A histidine in a loop of RNA exonuclease 4 from Protostomia marked the target site, which also took in valine-rich strands and a pair of phenylalanines flanked by basic residues. The binder was a 66-residue miniprotein with an acidic N-terminal loop and two helices. All structures and changes in binding described here were computed, and none was measured.

Target sequence: MHARKQTHTYTHTCIHTNKHTHAHRITKVLGMDCEMVGVGRHGADSILARVSLVNQYGQCIYDKFVKPTERVTDYRTNVSGVRPCHLEKGSDFKQVQREVYDLIKDKILVGHAIEHDLKVLFLDHPRKMIRDTSRFKPFRAVTGGG

Starting binder: DDDDDFDDEFSTSEIIKFLQIYFSSKLNRVRSSGGPASSKQIKELIKIFEILLKFLKKEIKEKIKK

In silico complex, binder last:
Amino acid sequence: MHARKQTHTYTHTCIHTNKHTHAHRITKVLGMDCEMVGVGRHGADSILARVSLVNQYGQCIYDKFVKPTERVTDYRTNVSGVRPCHLEKGSDFKQVQREVYDLIKDKILVGHAIEHDLKVLFLDHPRKMIRDTSRFKPFRAVTGGG
Amino acid sequence: DDDDDFDDEFSTSEIIKFLQIYFSSKLNRVRSSGGPASSKQIKELIKIFEILLKFLKKEIKEKIKK
Repeated sequence: MHARKQTHTYTHTCIHTNKHTHAHRITKVLGMDCEMVGVGRHGADSILARVSLVNQYGQCIYDKFVKPTERVTDYRTNVSGVRPCHLEKGSDFKQVQREVYDLIKDKILVGHAIEHDLKVLFLDHPRKMIRDTSRFKPFRAVTGGG
Repeated sequence: DDDDDFDDEFSTSEIIKFLQIYFSSKLNRVRSSGGPASSKQIKELIKIFEILLKFLKKEIKEKIKK
């Protein structure tokens, strides 16, 4: 029991922080998805809490939680999956922003409502390099849209 | 004719590729968050998958000319 506990604790501590790996190929087409948490009164404003990138084969090439830059007033856990413990160990926002910029530069980005993701990252991306499924009719033409 | 092609700027095959990437990004996020997926997250994944299936069926029909 001690060997298992000791190995688990040491391994968890040593490899926790490095999701920016090139174990999988960085392709010309990437999927991007962000999670946000609420800040300000009643959690009305959104800040970045997690960003992930997959390559064109769906393999994860980047996945980091982001240390909040403002006090979190609503973790939105039911939809975000983000918990306080994730953000305590989160990476510095400026570091994440730089790493994501370098990865997505000159890449086609696939995702849903990507403009919101870019906004919380404070990044820009050429519109012709974006494939936003929120513009795609089956996601808009479902009943109740309007 | 231009209106129909213009609304779908991408071929059926390209749309399938984008939907697969979108599905994979949502699935990766759920699997790596360290807890069970919520019913809301599961419903989202199912919706994406249903749309992907529609396009896969469309592509098969396009390759099987009658």

Every replacement was made in the binder, and each variant was built on the running best and compared with it.

The first variant replaced S with K at position 33, where the serine in the first helix grazed target R50 and H86. With this replacement, predicted binding held steady. The lysine lay against target F65 and hydrogen-bonded to D63 and H86, but binder S32 lost its bond to D63, perhaps offsetting the gain. The serine was retained.

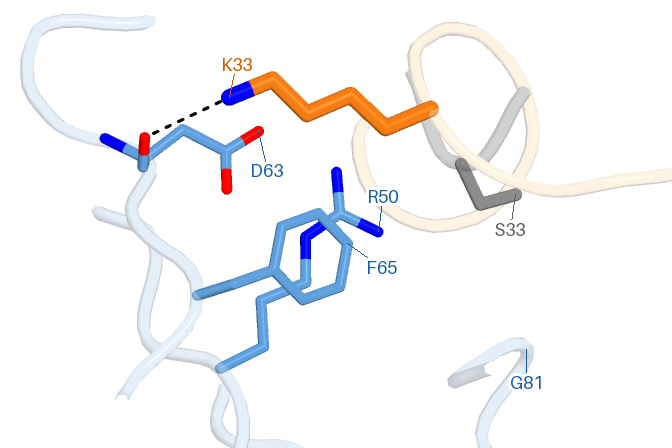
S to K at position 33 near target R50, D63 and F65, with the old side chain gray, the new one orange and target residues blue. The close-ups each come from a single predicted structure, whose polar contacts are dashed; some don't hold up in repeat predictions, and the text doesn't count them.

The next replacement was K to I at position 17, where the lysine brushed target Q56. Modelled binding with isoleucine worsened sharply. It packed against Q56, but the binder shifted and its K26 lost a salt bridge to target D33. The local gain apparently came at the expense of the wider fit.

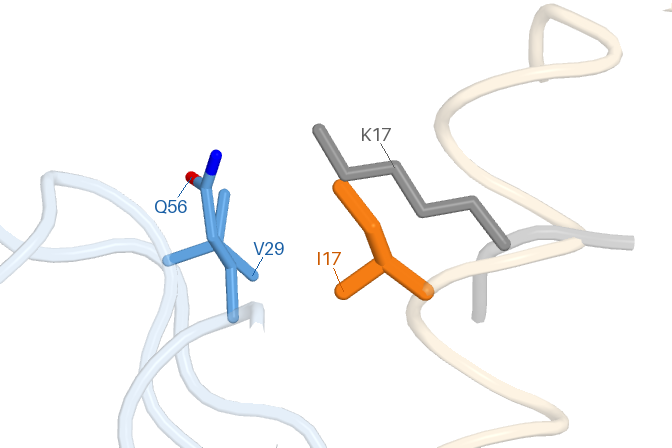
K to I at position 17, beside target V29 and Q56.

One variant combined F to I at position 10, R to Q at 29 and I to E at 51. The original residues respectively touched target R131, formed a salt bridge with E35, and rested on P138 and F139. This mutant was expected to bind less avidly than the running best. Q29 hydrogen-bonded to target D33 and S52, but the salt bridge was gone, I10 scarcely reached R131 and E51 left the interface. Placing a charge opposite a nonpolar patch may have contributed.

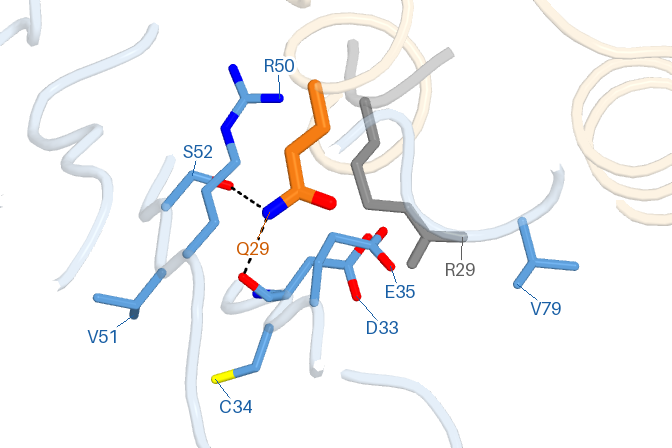
R to Q at position 29, among target D33, E35, R50 and S52.

F to L at position 18, R to I at 29 and F to N at 55 altered residues that met target V110 and R131, E35, and F136, respectively. When they were introduced, the prediction was much looser binding. L18 kept its partners, but I29 could form no salt bridge, N55 moved to target P138, and binder Y22 lost its hydrogen bond to H112 and its contact with F139. No single replacement could be blamed.

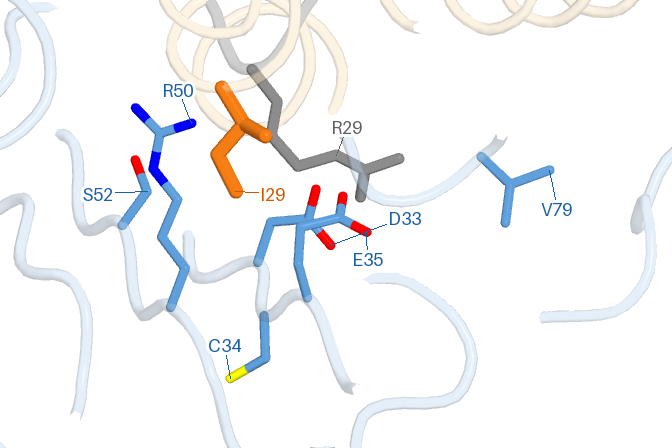
R to I at position 29, among target D33, E35, R50 and S52.

The following variant carried F to T at position 10, K to L at 17, S to R at 24 and R to F at 29, whose main target partners had been R131, Q56, G58 and E35. With these replacements, predicted binding weakened greatly. L17 added contact with target V29 and R24 stayed on G58, while T10 disengaged and F29 met E35 without complementing its charge. Every variant lacking R29 had thus declined, suggesting that its charge mattered, although it was never replaced alone.

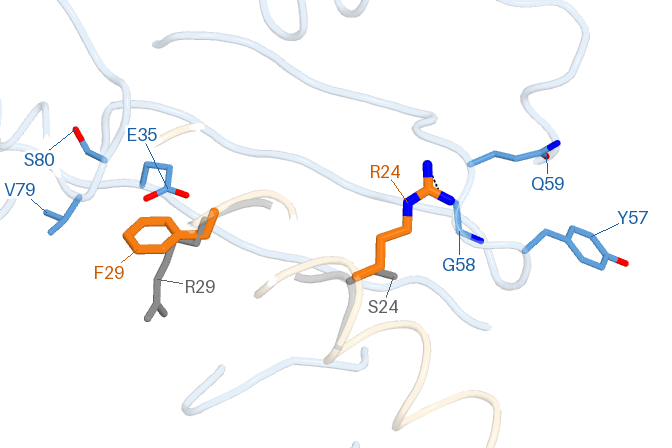
R to F at position 29 and S to R at 24 near target E35, G58 and S80, with the old binder laid onto the new pose.

Still on the starting design, S to L at position 25 was joined by N to H at 28 and G to L at 35. The serine had touched target V54, the asparagine V54 and C60, and the glycine nothing consistently. Computed binding with this set improved, and it became the running best. L25 spread across target G31, M32 and V54, H28 hydrogen-bonded to D63, and L35 only skimmed the surface. Fuller nonpolar packing on the strands and the new polar bond were both plausible contributors.

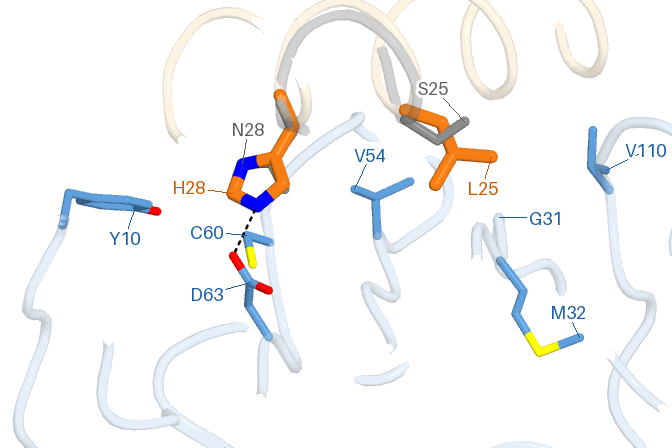
S to L at position 25 and N to H at 28, with target G31, M32, V54, C60 and D63.

In the acidic loop, D to N at position 5 neutralized a residue that paired with target K137 and R140. The mutant was predicted to bind much as the running best did, and was not adopted. The asparagine made no lasting contact, so these salt bridges probably contributed little, as is common where water competes for charged groups.

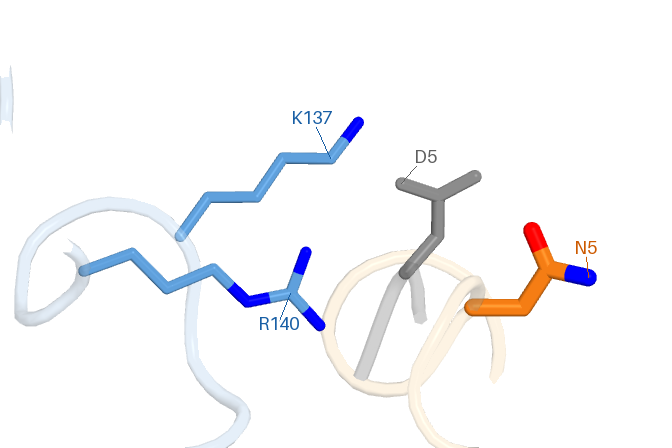
D to N at position 5, near target K137 and R140.

Nearby, D to S at position 7 changed a residue lying against target F136. Its introduction left modelled binding steady, and the aspartate stayed. The serine kept that contact, which apparently needed no charge. Binder Y22 lost its hydrogen bond to target H112 without evident cost.

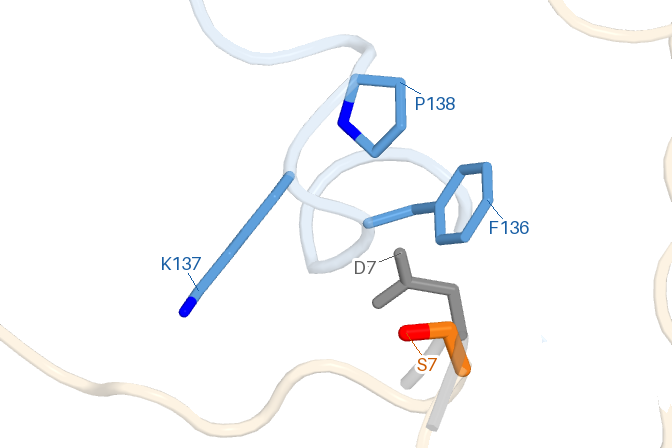
D to S at position 7, beside target F136, K137 and P138.

S to M at position 33 lengthened a side chain that now only brushed target G81. With methionine, predicted binding was essentially unchanged. It settled against target F65 and G81, but these peripheral contacts seemed to offer little, and it was not kept.

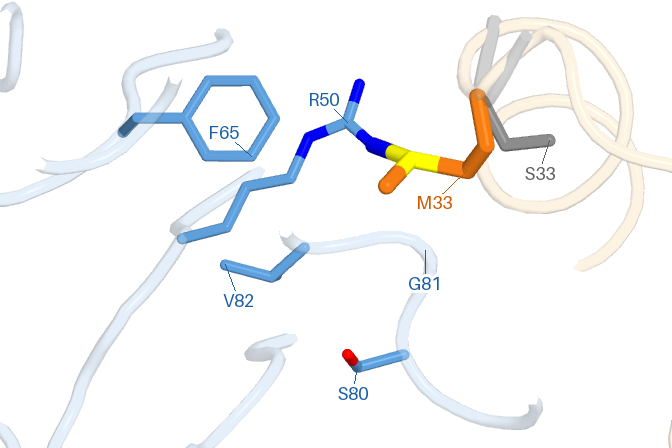
S to M at position 33, near target F65 and G81.

D to R at position 3, S to F at 24 and S to L at 32 came together. The aspartate had no stable partner, S24 touched target G58, and S32 hydrogen-bonded to target R50. Binding with these replacements worsened in the model. R3 barely reached the target, F24 remained on G58, and L32 lay against target D63, which lost its bond to binder H28. Leucine may have disrupted this polar patch, though binder D5 also lost its salt bridges.

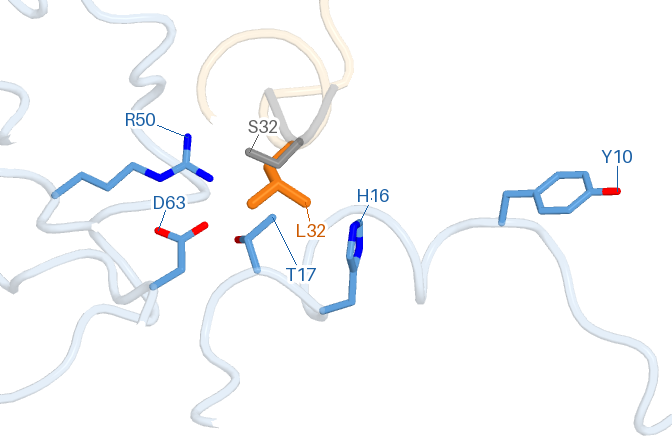
S to L at position 32, beside target R50 and D63.

D to A at position 4 removed a carboxylate in glancing contact with target R135. The mutant was expected to bind about as avidly as the running best, which stayed in place. The alanine had no steady partner, and binder D3 paired with R135 as D5 lost its salt bridges, suggesting that the loop's acidic residues could stand in for one another.

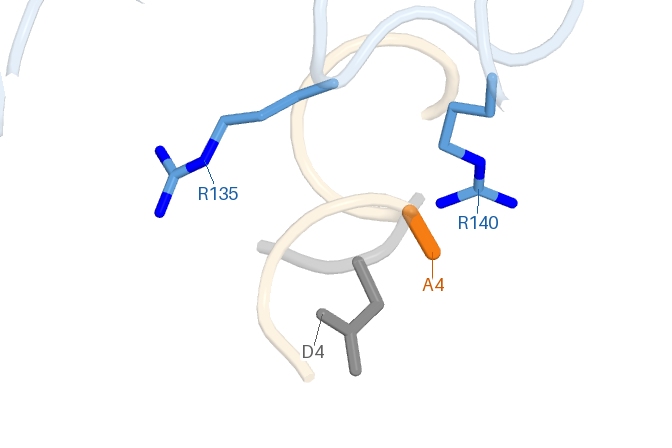
D to A at position 4, near target R135 and R140.

In the second helix, K to Y at position 47 replaced a lysine resting on target F139. Once it was introduced, the model showed tighter binding, and the tyrosine was carried forward. It packed against both P138 and F139 and hydrogen-bonded to the P138 backbone. An aromatic ring with a polar tip probably suited this mix of nonpolar side chains and accessible backbone.

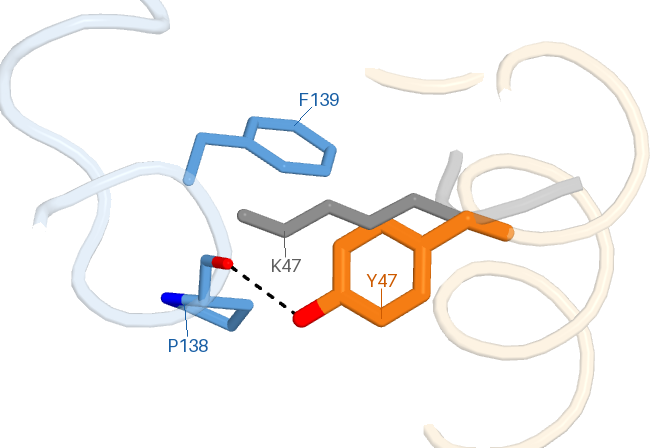
K to Y at position 47, against target P138 and F139.

I to T at position 21 altered a residue seated on target V29, Q56 and V110. With threonine, predicted binding weakened. It kept the valines but lost Q56, and the bond from binder Y22 to target H112 also disappeared. A smaller, more polar side chain probably covered the nonpolar strand surface less well.

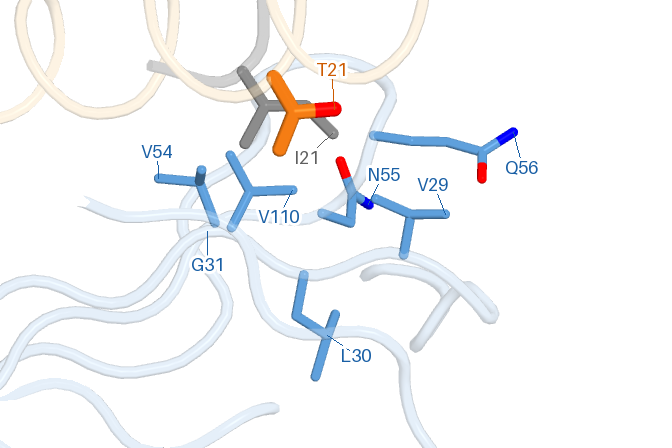
I to T at position 21, among target V29, Q56 and V110.

Another variant combined L to T at position 19, S to R at 32, I to P at 51 and F to L at 55. The serine had bonded to target R50, while the others all touched F136, with L19 also on F139 and I51 on P138. Computed binding with this combination worsened severely. The binder shifted, R32 and L55 made no stable contact, and T19 and P51 touched only F139. Uncovering F136 and putting proline in a helix were both likely costs, though they could not be separated.

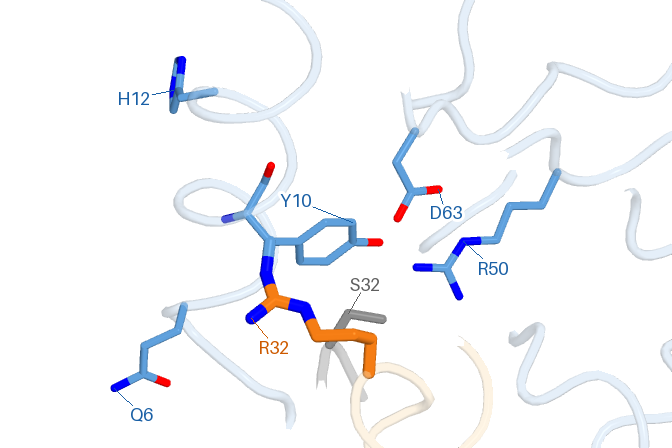
S to R at position 32, near target R50 and D63.

D to Y at position 3, D to S at 7, F to I at 18 and K to A at 65 were then made together. D3 had grazed target R140, D7 touched F136, F18 lay on V110 and R131, and K65 had no steady partner. The mutant was predicted to bind more avidly than the running best, and succeeded it. Y3 packed against target R135 and R140, S7 only brushed F136, I18 kept the same partners, and A65 remained uninvolved. Aromatic rings pair well with arginine, making Y3 a plausible but unproven source of the gain.

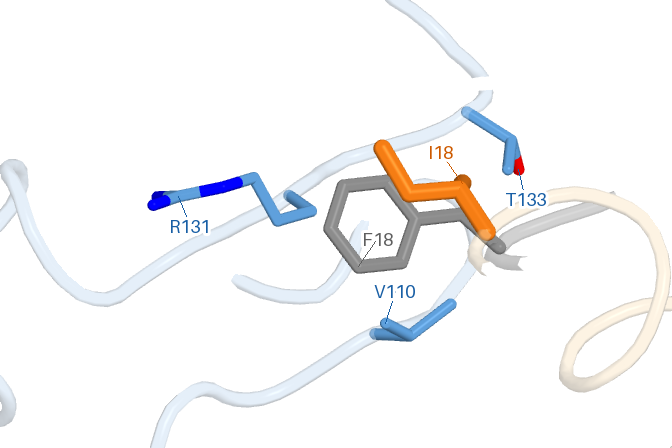
F to I at position 18, beside target V110, R131 and T133.

On this background, S to K at position 33 was repeated, the serine now having no regular target contact. Introducing it gave looser predicted binding, even though the lysine formed a salt bridge with target E35 and a hydrogen bond to the V79 backbone. The contacts did not explain the decline, or why the same replacement had earlier been neutral.

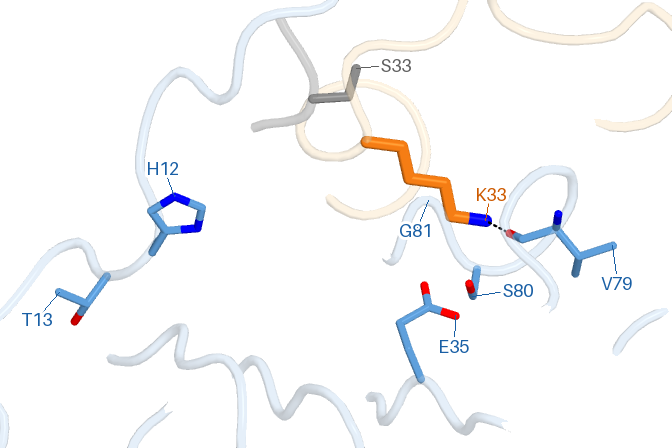
S to K at position 33, near target E35, V79, S80 and G81.

D to Y at position 2 accompanied I to T at 21 and I to V at 51. D2 had no stable partner, I21 touched target V29, Q56 and V110, and I51 touched F136, P138 and F139. With these replacements, modelled binding weakened. Y2 reached target R135 while binder Y3 lost R140, V51 kept its partners, and T21 again lost Q56. The earlier result for threonine alone made it the likeliest cause.

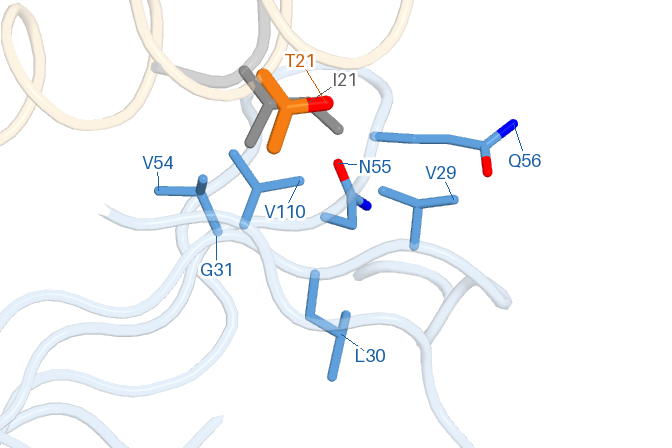
I to T at position 21, with target V29, Q56 and V110.

F to E at position 6 was combined with Y to Q at 22 and R to N at 31. F6 had lain on target R131, R135 and F136, Y22 had bonded to H112 while touching T133 and F139, and R31 had no steady contact. Predicted binding with this set worsened markedly. The binder shifted, neither E6 nor N31 engaged the target, and Q22 retained only T133. The loss of aromatic packing was the probable reason, although the share of each ring was unresolved.

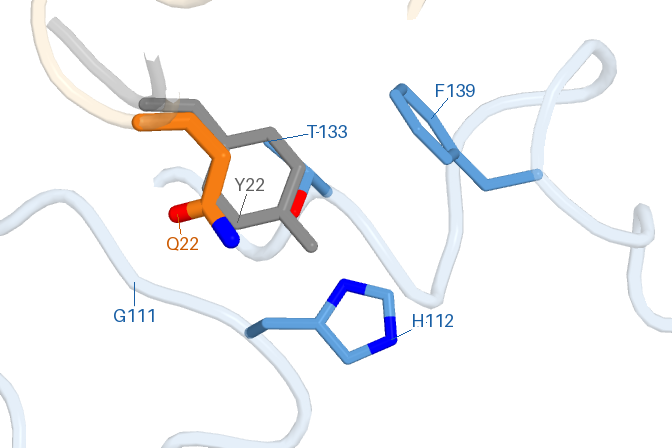
Y to Q at position 22, among target H112, T133 and F139.

The best design overall therefore carried Y3, S7, I18, L25, H28, L35, Y47 and A65. It was predicted to bind far better than the starting design, with a confidently modelled interface.

Final binder: DDYDDFSDEFSTSEIIKILQIYFSLKLHRVRSSGLPASSKQIKELIYIFEILLKFLKKEIKEKIAK

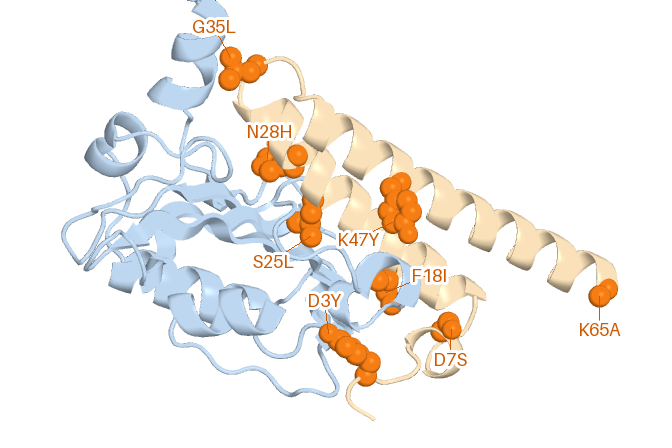
The whole final complex, with the target pale blue, the binder pale orange and side chains that differ from the start as orange spheres.

Taken together, the predictions favored a binder that covered two largely nonpolar regions of the target. Along the strands bearing V29, V54 and V110, they favored aliphatic side chains at binder positions 18, 21 and 25, with the clearest evidence for I21. Around target F136, P138 and F139, they favored tyrosine at position 47, supported by nonpolar residues at 15, 19, 48, 51 and 55. The best design also placed Y22 against target H112 and aromatic rings at 3, 6 and 10 against the target's arginines. Its polar contacts joined binder H28 to D63, R29 to D33 and E35, and S32 to R50, although the evidence for these aromatic and polar roles came from combined replacements.

The predictions disfavored threonine at 21, isoleucine at 17, and combinations that removed the charge at 29, put bulky residues at 32, placed glutamate or proline at 51, or stripped the rings from 6, 22 or 55. Individual salt bridges from the acidic loop appeared dispensable, and longer side chains at 33 added contacts without improving predicted binding.